This study set concerns an antitoxin SocA-like Panacea domain-containing protein from Sphingomonadaceae; the sequence shown may be one domain of it. Its partner is an 82-residue minibinder. All structures and binding outcomes here are computed, and none has been checked at the bench.

Target sequence: MALSIMQVAKTIGDLSGWSRSNLEMQKIAYIAEMIYLGRKGAPLIRGNFQAWDNGPVHPELYHWAKMYGSEPISKRAFLHVAPVPAGTDEHDAILSAYKAMKDFSPWEMVDLTHQTDGAWAKHYVPRQRGTVIPRSSIKEEYGIRITEND

Starting design: DEVLRFRRSGDAAALAAMAALSPEAVVAEYREAEQKRPGESEAEYRRRLPSSPAYRYLTQLFAKKEGKFDDLEDFIEDRLRQ

The predicted pose of the binder on its target:
């Protein structure tokens, strides 16, 4: 059963020591969705990511977190949200996404999601907000990104 | 653990070239890149636009202002006023 974006964001917050901005959380959550779709063939997160100018965005999280601007999202905004339990496939996907993304700058995270063979690029329309990124396209991108370089 | 790899962009020279231009010149470059070219398919356009230096430079600046503007066009309008 798919999780709320708020539960996933709470888990990313806990993993990061609440150091991440709205933009960073959006990208980490998106990669978690990608990983889980690839591993399990089912959605991790309820609702859809949309193709915005700065990459994929889950509008529910965006609206919730926009008051923080570029500052780290406060743990206080998530006090009543249950985190995803450790040791689950869901948590493993979120952890893998965090590890994959944690050392990129916010712009580097945006740039990663703008890659021309990726799901965002297939569905992005300039000057048009809210184009849905289908989960099938996100799953296809997983196959591209899951490589052992060498 | 599964290894998921993302390549870092090596586009520093192209972005530095954009930083040397006036805000108006960068936006002019972006407006040209934003136009679909004669004979260009939708798929070709969607691959080309995100790789353009002007688009990438403007989105880099826009990303540093996250939360202040809702979209790239609002950011561009504000930038041109300064």
């Amino acid at each position: 059963m798919a999780l709320s974006i708020m539960q996933v964001a709470k888990t990313i917050g806990d993993l990061s020591g609440w150091s991440r901005s709205n933009l960073e959380m959006q990208k980490i959550a998106y990669i978690a969705e990608m990983i889980y779709l690839g591993r399990k063939g089912a959605p991790l997160i309820r609702g859809n990511f949309q193709a915005w100018d700065n990459g994929p965005v889950h509008p529910e999280l965006y609206h919730w977190a926009k008051m923080y601007g570029s500052e780290p999202i406060s743990k206080r905004a998530f006090l009543h949200v249950a985190p995803v339990p450790a040791g689950t496939d869901e948590h493993d996907a979120i952890l893998s996404a965090y590890k994959a993304m944690k050392d990129f700058s916010p712009w580097e995270m945006v740039d990663l999601t703008h890659q021309t063979d990726g799901a965002w690029a297939k569905h992005y329309v300039p000057r048009q907000r809210g184009t849905v990124i289908p989960r099938s396209s996100i799953k296809e991108e997983y196959g591209i990104r899951i490589t052992e370089n060498d | 653990d599964e290894v998921l790899r993302f390549r870092r962009s090596g586009d520093a020279a192209a972005l530095a070239a954009m930083a040397a231009l006036s805000p108006e010149a960068v936006v002019a470059e972006y407006r040209e890149a934003e136009q679909k070219r004669p004979g260009e398919s939708e798929a070709e356009y969607r691959r080309r636009l995100p790789s353009s230096p002007a688009y990438r430079y403007l989105t880099q600046l826009f990303a540093k202002k996250e939360g202040k503007f809702d979209d790239l066009e609002d950011f561009i309008e504000d930038r041109l006023r300064q």

The site on the target combines helices and loops. Greasy and aromatic surface comes from Leu23, Ile31, Ile35, Trp107, Trp120, Pro126 and Ile146. Around it lie positive charges, including Arg39, Lys66, Arg127, Arg129 and Arg145, and a few negative ones, such as Asp53 and Asp111. The binder meets this surface with an N-terminal loop, parts of its helices, and the loop before its last helix. Each candidate below is compared with the current lead, which at first is the starting design. Try answering before reading on.

## Candidate 1: positions 3, 56 and 62

Give me a call on p.Val3Asp/p.Arg56Val/p.Phe62Asn: keep, cut, or indifferent?

Prediction: Cut; binding is expected to worsen. The starting design remains the lead. In it, the binder's Arg56, on helix 4, lies against the target's Trp107 and forms a salt bridge with Asp111. Val56 has no steady contact. Phe62, on the same helix, rests on the target's Asn54, while Asn62 only grazes it. Asp3, in the N-terminal loop, sits loosely near Arg145 and Ile146. Nearby, the binder's Phe6 loses Ile31, Met101 and Phe104 but gains Gln115. A likely contributor is that uncharged valine cannot pair with Asp111, though the three substitutions are not separated.

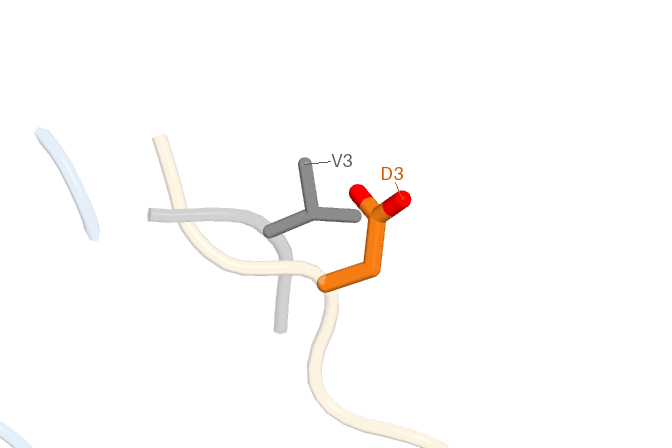
Close-up of p.Val3Asp, with the old side chain gray and the new one orange; target residues are blue in these views, but none is close enough to be drawn here. In every panel, a dashed line is a polar contact in that particular model; the text counts only contacts that most of the models share.

## Candidate 2: position 60

How's binding affected by p.Gln60Lys?

Prediction: Positively; binding is expected to improve, and Lys60 is carried forward. Position 60 is on the binder's helix 4, where both the old glutamine and the new lysine lie against the target's Trp107. Elsewhere, the backbone of the binder's Lys64 gains a hydrogen bond to Ser70, while Glu66 loses its hydrogen bonds to Ser21 and Ser70, and Tyr55 loses contact with Trp120. This tally does not explain the gain. One possible inference is that a positive charge suits the face of an aromatic ring.

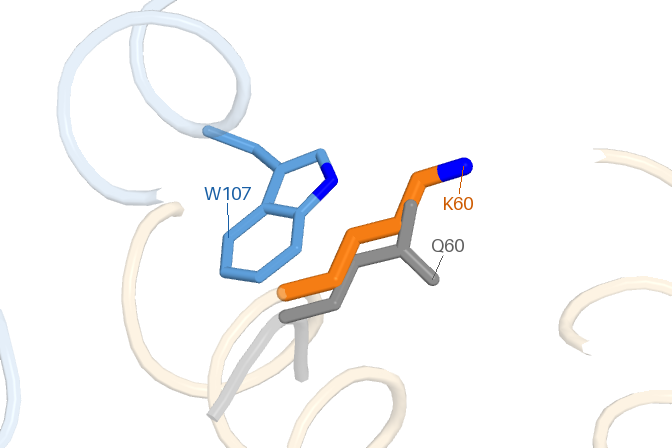
Close-up of p.Gln60Lys beside the target's Trp107.

## Candidate 3: positions 35, 59 and 66

I'd be very thankful if you could tell me whether the p.Gln35Thr/p.Thr59Ile/p.Glu66Gln variant loses or gains affinity relative to the current lead.

Prediction: It is expected to gain affinity, and all three substitutions join the lead. Position 35 is in a binder loop with no steady target contact before or after. On helix 4, Thr59 sits loosely near the target's Asp53, Asn54 and Trp107, whereas Ile59 presses on Asp53 and Trp107. Residue 66 touches Leu23 in either form. In the N-terminal loop, Glu2 gains a salt bridge with Arg39 and Leu4 gains contact with Tyr142, while Phe6 loses Ile31 and Met101. Greasy isoleucine probably suits Trp107 better than threonine, but the gain belongs to the set.

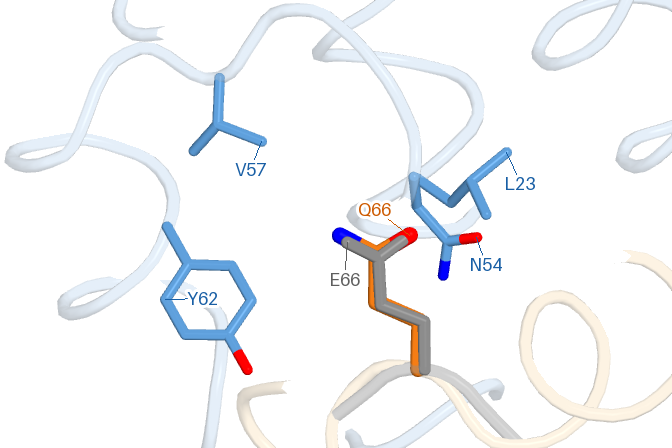
Close-up of p.Glu66Gln with the target's Leu23, Asn54, Val57 and Tyr62.

## Candidate 4: position 2

Is the p.Glu2Ala variant a stronger binder?

Prediction: No, it is expected to bind about as well, so the lead is unchanged. Glu2, in the binder's N-terminal loop, has a salt bridge with the target's Arg39, a hydrogen bond to Tyr142, and contact with Tyr142 and Ile146. Ala2 keeps only Ile146. Losing so much for so little change suggests that these polar contacts add little net binding, perhaps because charged groups must give up water to form them.

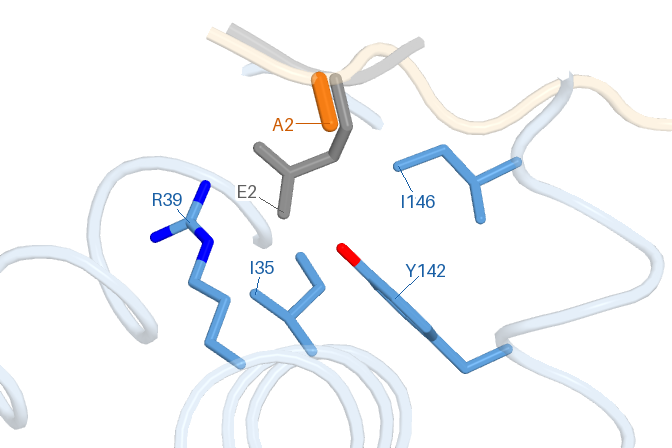
Close-up of p.Glu2Ala with the target's Ile35, Arg39, Tyr142 and Ile146.

## Candidate 5: position 46

Give me a call on p.Arg46Tyr: keep, cut, or indifferent?

Prediction: Cut; binding is expected to worsen by a large margin. The lead keeps Arg46. This helix 3 residue sits loosely near the target's Ala121, Lys122 and Tyr124. Tyr46 instead settles against Val125 and Pro126, so it gains contact yet fares far worse. Away from the substitution, the binder's Asp71 loses its salt bridge with Arg129, which may contribute. The contacts at position 46 itself do not explain so large a drop.

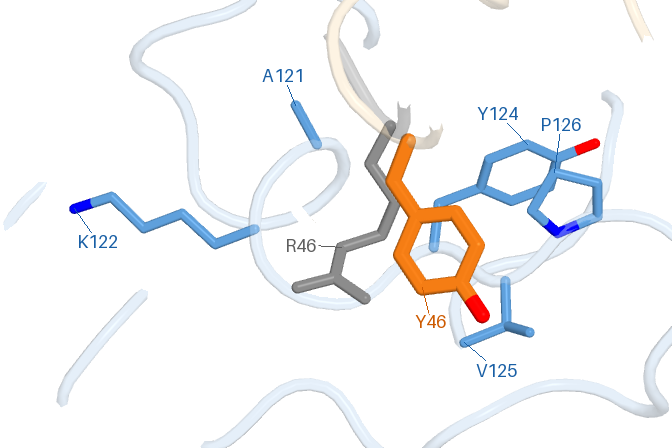
Close-up of p.Arg46Tyr with the target's Ala121, Lys122, Tyr124, Val125 and Pro126.

## Candidate 6: positions 46 and 56

How's binding affected by p.Arg46Met/p.Arg56His?

Prediction: Negatively, and heavily so; neither substitution is kept. Met46 finds more greasy contact than Arg46, touching the target's Tyr124, Val125 and Pro126. On helix 4, Arg56 rests on Trp107 and pairs with Asp111, but His56 is only loosely near both. The binder's Ser9 and Gln66 pick up hydrogen bonds to Asp111 and Ser21, without rescuing the prediction. Histidine is shorter and often uncharged, so the lost salt bridge is a plausible cause, although the share due to each substitution is unknown.

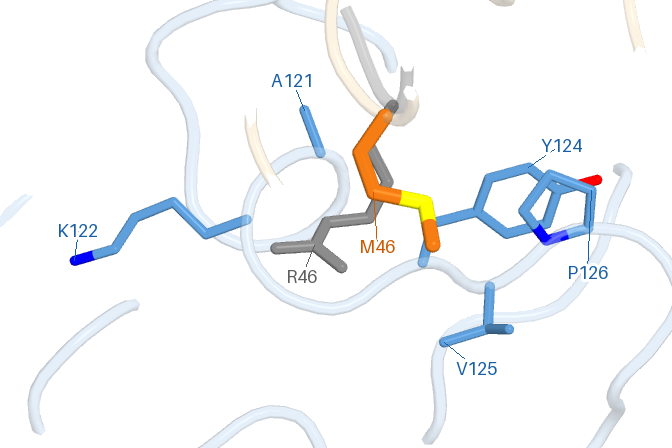
Close-up of p.Arg46Met with the target's Ala121, Lys122, Tyr124, Val125 and Pro126.

## Candidate 7: positions 2, 34 and 60

I'd be very thankful if you could tell me whether the p.Glu2Asp/p.Glu34Gln/p.Lys60Phe variant loses or gains affinity relative to the current lead.

Prediction: It is expected to lose a great deal of affinity, and the lead stands. Asp2 keeps every contact of Glu2, including the salt bridge with the target's Arg39. Phe60 still lies against Trp107, as Lys60 does. The clearest local change is on helix 2, where Glu34 has a salt bridge with Arg127 and neutral Gln34 is merely nearby. The binder's Asp70 also loses its hydrogen bond to Tyr62. Losing the charge at 34 may matter, but this trio cannot prove it.

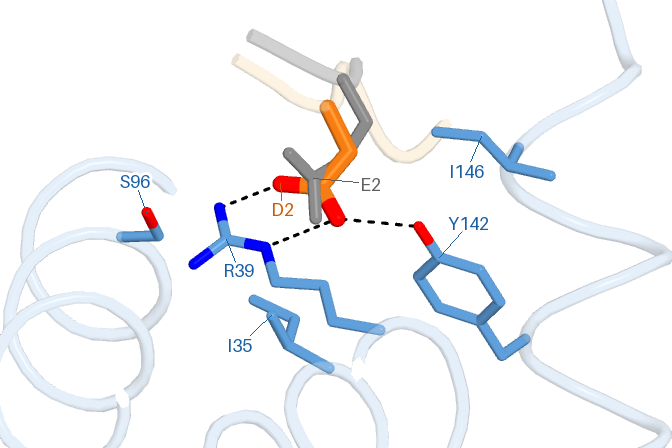
Close-up of p.Glu2Asp with the target's Ile35, Arg39, Ser96, Tyr142 and Ile146.

## Candidate 8: positions 4 and 63

Is the p.Leu4Thr/p.Ala63Gly variant a stronger binder?

Prediction: No, it is expected to be a far weaker binder, and the lead is unchanged. Leu4, in the N-terminal loop, nestles among the target's Ile35, Tyr142, Arg145 and Ile146. Ala63, on helix 4, is loosely near Leu23, Asn54 and Val110. The variant's placement on the target is too uncertain for its new contacts to be read. Threonine is smaller and more polar than leucine, so it probably fills the greasy patch less well; the effect of glycine is not isolated.

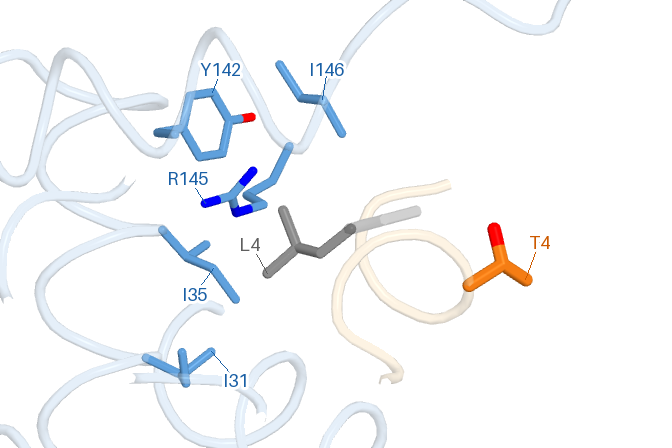
Close-up of p.Leu4Thr, with the variant laid onto the earlier design's pose, near the target's Ile31, Ile35, Tyr142, Arg145 and Ile146.

## Candidate 9: positions 59, 70 and 72

Give me a call on p.Ile59Arg/p.Asp70Met/p.Leu72Pro: keep, cut, or indifferent?

Prediction: Cut; binding is expected to worsen greatly. The lead keeps Ile59 against the target's Asp53 and Trp107. It also keeps Asp70, in the loop before helix 5, with a hydrogen bond to Tyr62 and salt bridges with Lys66 and Arg129. Leu72, on helix 5, touches Asp53 and bonds to it through its backbone. No reliable placement emerges for the variant, so its replacement contacts are unknown. Methionine has no charge to offer Lys66 and Arg129, a likely part of the loss, but the three effects are tangled.

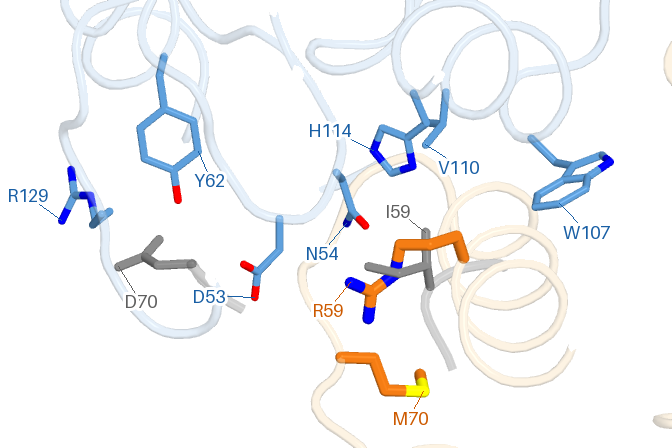
Close-up of p.Ile59Arg and p.Asp70Met with the target's Asp53, Asn54, Tyr62, Trp107, Val110, His114 and Arg129.

## Candidate 10: positions 62, 64 and 70

How's binding affected by p.Phe62Ile/p.Lys64Ser/p.Asp70Glu?

Prediction: It isn't, really; binding is expected to stay about level, and none of the three is adopted. On helix 4, Ile62 touches the target's Asn54 more lightly than Phe62, and Ser64 loses a loose approach to Ser70. Glu70 keeps the salt bridge with Arg129 and rests on Tyr62, but gives up the one with Lys66. Elsewhere, Arg46 gains contact with Val125 and Pro126, while Gln66 loses Leu23. Keeping an acid at position 70 may help hold the prediction steady.

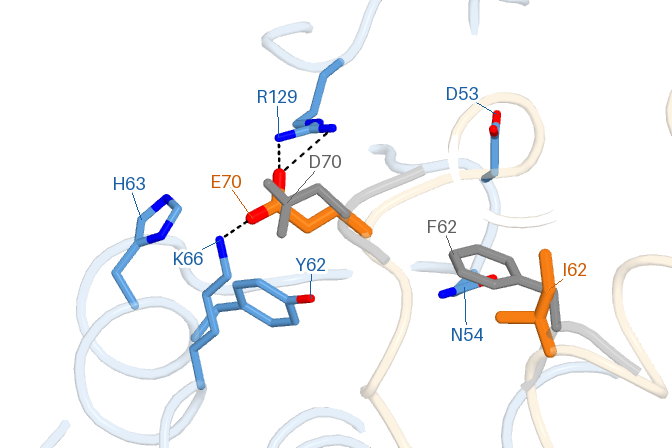
Close-up of p.Asp70Glu and p.Phe62Ile with the target's Asp53, Asn54, Tyr62, His63, Lys66 and Arg129.

## Candidate 11: positions 5, 46 and 72

I'd be very thankful if you could tell me whether the p.Arg5Gln/p.Arg46Trp/p.Leu72Asn variant loses or gains affinity relative to the current lead.

Prediction: It is expected to lose affinity by a wide margin, so the lead remains. There, Arg5 joins the target's Arg145 backbone to backbone, Arg46 hovers near Ala121, Lys122 and Tyr124, and Leu72 contacts Asp53. The variant has no dependable placement, leaving its own contacts unreadable. Swapping greasy leucine for polar asparagine may hurt, but the set does not show which substitution matters most.

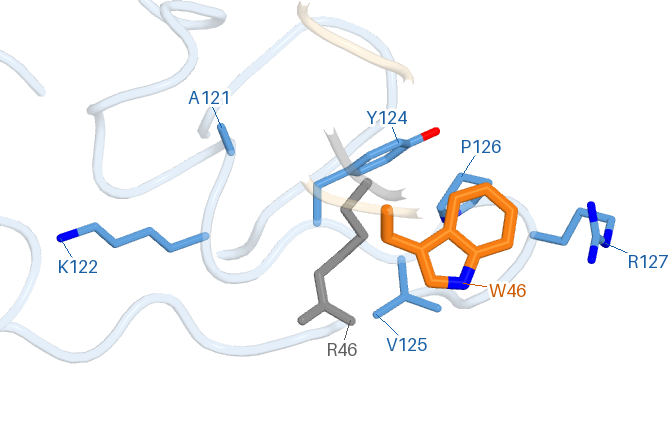
Close-up of p.Arg46Trp with the target's Ala121, Lys122, Tyr124, Val125, Pro126 and Arg127.

## Candidate 12: positions 7 and 63

Is the p.Arg7Pro/p.Ala63Thr variant a stronger binder?

Prediction: Yes, it is expected to be stronger, and both substitutions are carried forward. In the N-terminal loop, Arg7 has a salt bridge with the target's Asp117 but also sits close to the like-charged Arg145. Pro7 loses both and keeps the backbone hydrogen bond to Gln115. On helix 4, Thr63 gains contact with Pro106. The binder's Tyr55 also regains Trp120, while Asp71 loses its salt bridge with Arg129. Relief from the repulsion near Arg145 may help, but the pair shares the credit.

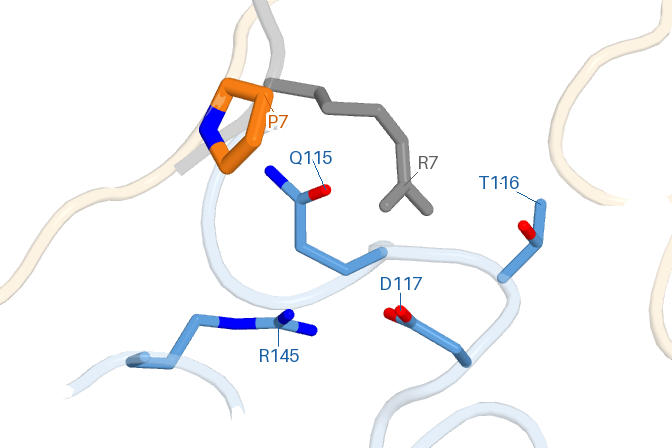
Close-up of p.Arg7Pro with the target's Gln115, Thr116, Asp117 and Arg145.

## Candidate 13: position 50

Give me a call on p.Pro50Phe: keep, cut, or indifferent?

Prediction: Cut; binding is expected to worsen. The lead retains Pro50, which rests on the target's Trp120 from helix 3. Phe50 touches Trp120, Ala121 and Tyr124, a larger contact. Its neighbors pay, however: Leu49 loses Pro126, and Arg46 trades a hydrogen bond to the backbone of Lys122 for one to that of Ala121. The larger ring probably disturbs these surroundings.

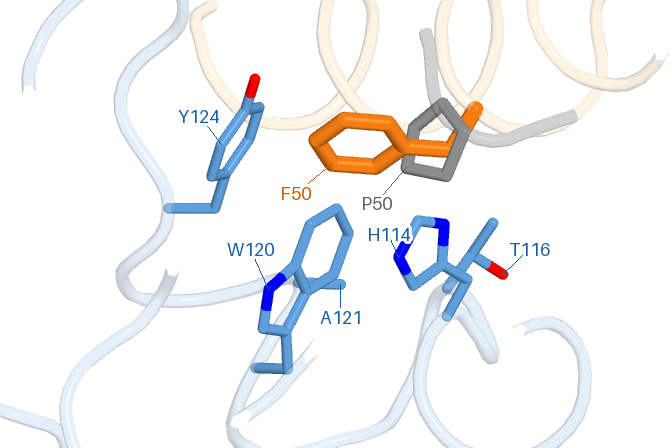
Close-up of p.Pro50Phe with the target's His114, Thr116, Trp120, Ala121 and Tyr124.

## Candidate 14: positions 1 and 50

How's binding affected by p.Asp1Gly/p.Pro50Phe?

Prediction: Negatively; binding is expected to weaken, and the lead holds. Asp1, at the start of the binder, has no steady contact, whereas Gly1 gains a backbone-to-backbone hydrogen bond with the target's Asn149. Phe50 again spreads over Trp120, Ala121 and Tyr124, now reaching Thr116 too. Arg46 again leaves Lys122, and Pro7 loses its backbone bond to Gln115. The bulk of phenylalanine again seems the likelier problem.

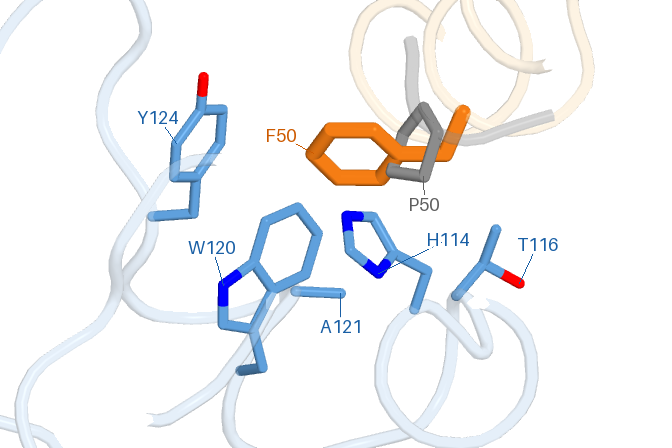
Close-up of p.Pro50Phe, from the variant that also carries p.Asp1Gly, with the target's His114, Thr116, Trp120, Ala121 and Tyr124.

## Candidate 15: position 1

I'd be very thankful if you could tell me whether the p.Asp1Gly variant loses or gains affinity relative to the current lead.

Prediction: Neither gain nor loss of note is expected, and Asp1 stays. Gly1 again bonds to the target's Asn149 backbone to backbone, and the binder's Val3 and Arg5 gain hydrogen bonds to Thr147. These additions at the edge appear to add little, perhaps because such polar groups already bond well with water.

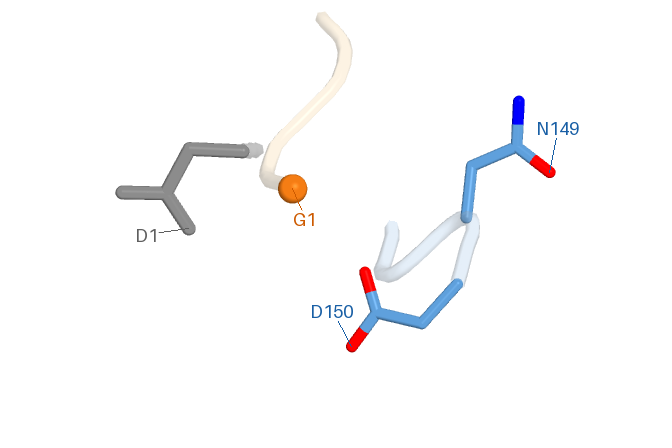
Close-up of p.Asp1Gly with the target's Asn149 and Asp150.

## Candidate 16: position 15

Is the p.Leu15Phe variant a stronger binder?

Prediction: No, it is expected to bind about as well, so Leu15 stays. On helix 1, Leu15 is only loosely near the target's Trp107, while Phe15 makes firm contact. The binder's Asp11, however, now lies close to the like-charged Asp111. That repulsion may offset the extra aromatic contact.

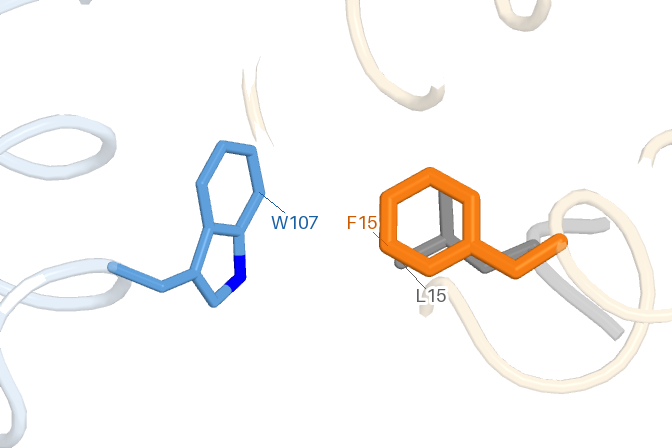
Close-up of p.Leu15Phe beside the target's Trp107.

## The overall best

The best design is the lead set by candidate 12. It carries p.Arg7Pro, p.Gln35Thr, p.Thr59Ile, p.Gln60Lys, p.Ala63Thr and p.Glu66Gln. It is predicted to bind far better than the starting design, with a confidently modelled interface.

Final design: DEVLRFPRSGDAAALAAMAALSPEAVVAEYREAETKRPGESEAEYRRRLPSSPAYRYLIKLFTKKQGKFDDLEDFIEDRLRQ

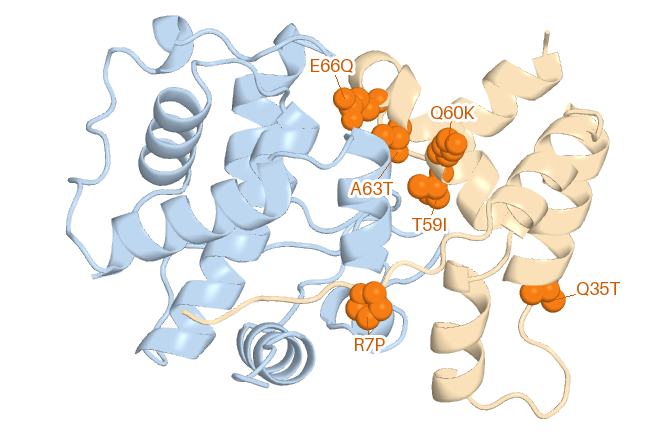
The whole final complex, with the target pale blue, the binder pale orange, and the side chains that differ from the start shown as orange spheres.

## What this target wants from a binder

The predictions favor charge where the target can answer it. At position 56, arginine pairs with the target's Asp111, and both groups that replace it lose. At 34, glutamate faces Arg127; its one neutral replacement fails, but in company. At 70, an acid suits Lys66 and Arg129: glutamate is tolerated within a neutral set, while methionine appears in a failing one.

Greasy side chains seem to suit position 4, against Ile35 and Ile146, position 59, against Trp107, and position 72, beside Asp53. The evidence for each comes from grouped substitutions. Lysine at 60 has firmer support, since it improves the prediction alone.

Arginine is strongly favored at 46. Tyrosine fails there alone, and methionine and tryptophan fail in groups, even though the contacts do not say why. Proline is favored at 50, where phenylalanine loses with or without a change at position 1. Proline at 7 and threonine at 63 help as a pair, with their shares unknown.

Positions 1, 2 and 15 look forgiving: glycine, alanine and phenylalanine, respectively, leave predicted binding about level. The main things to avoid are giving up the charges facing Asp111 and Arg127, replacing Arg46, and adding bulk at 50. More contact alone is not a reliable guide to better predicted binding.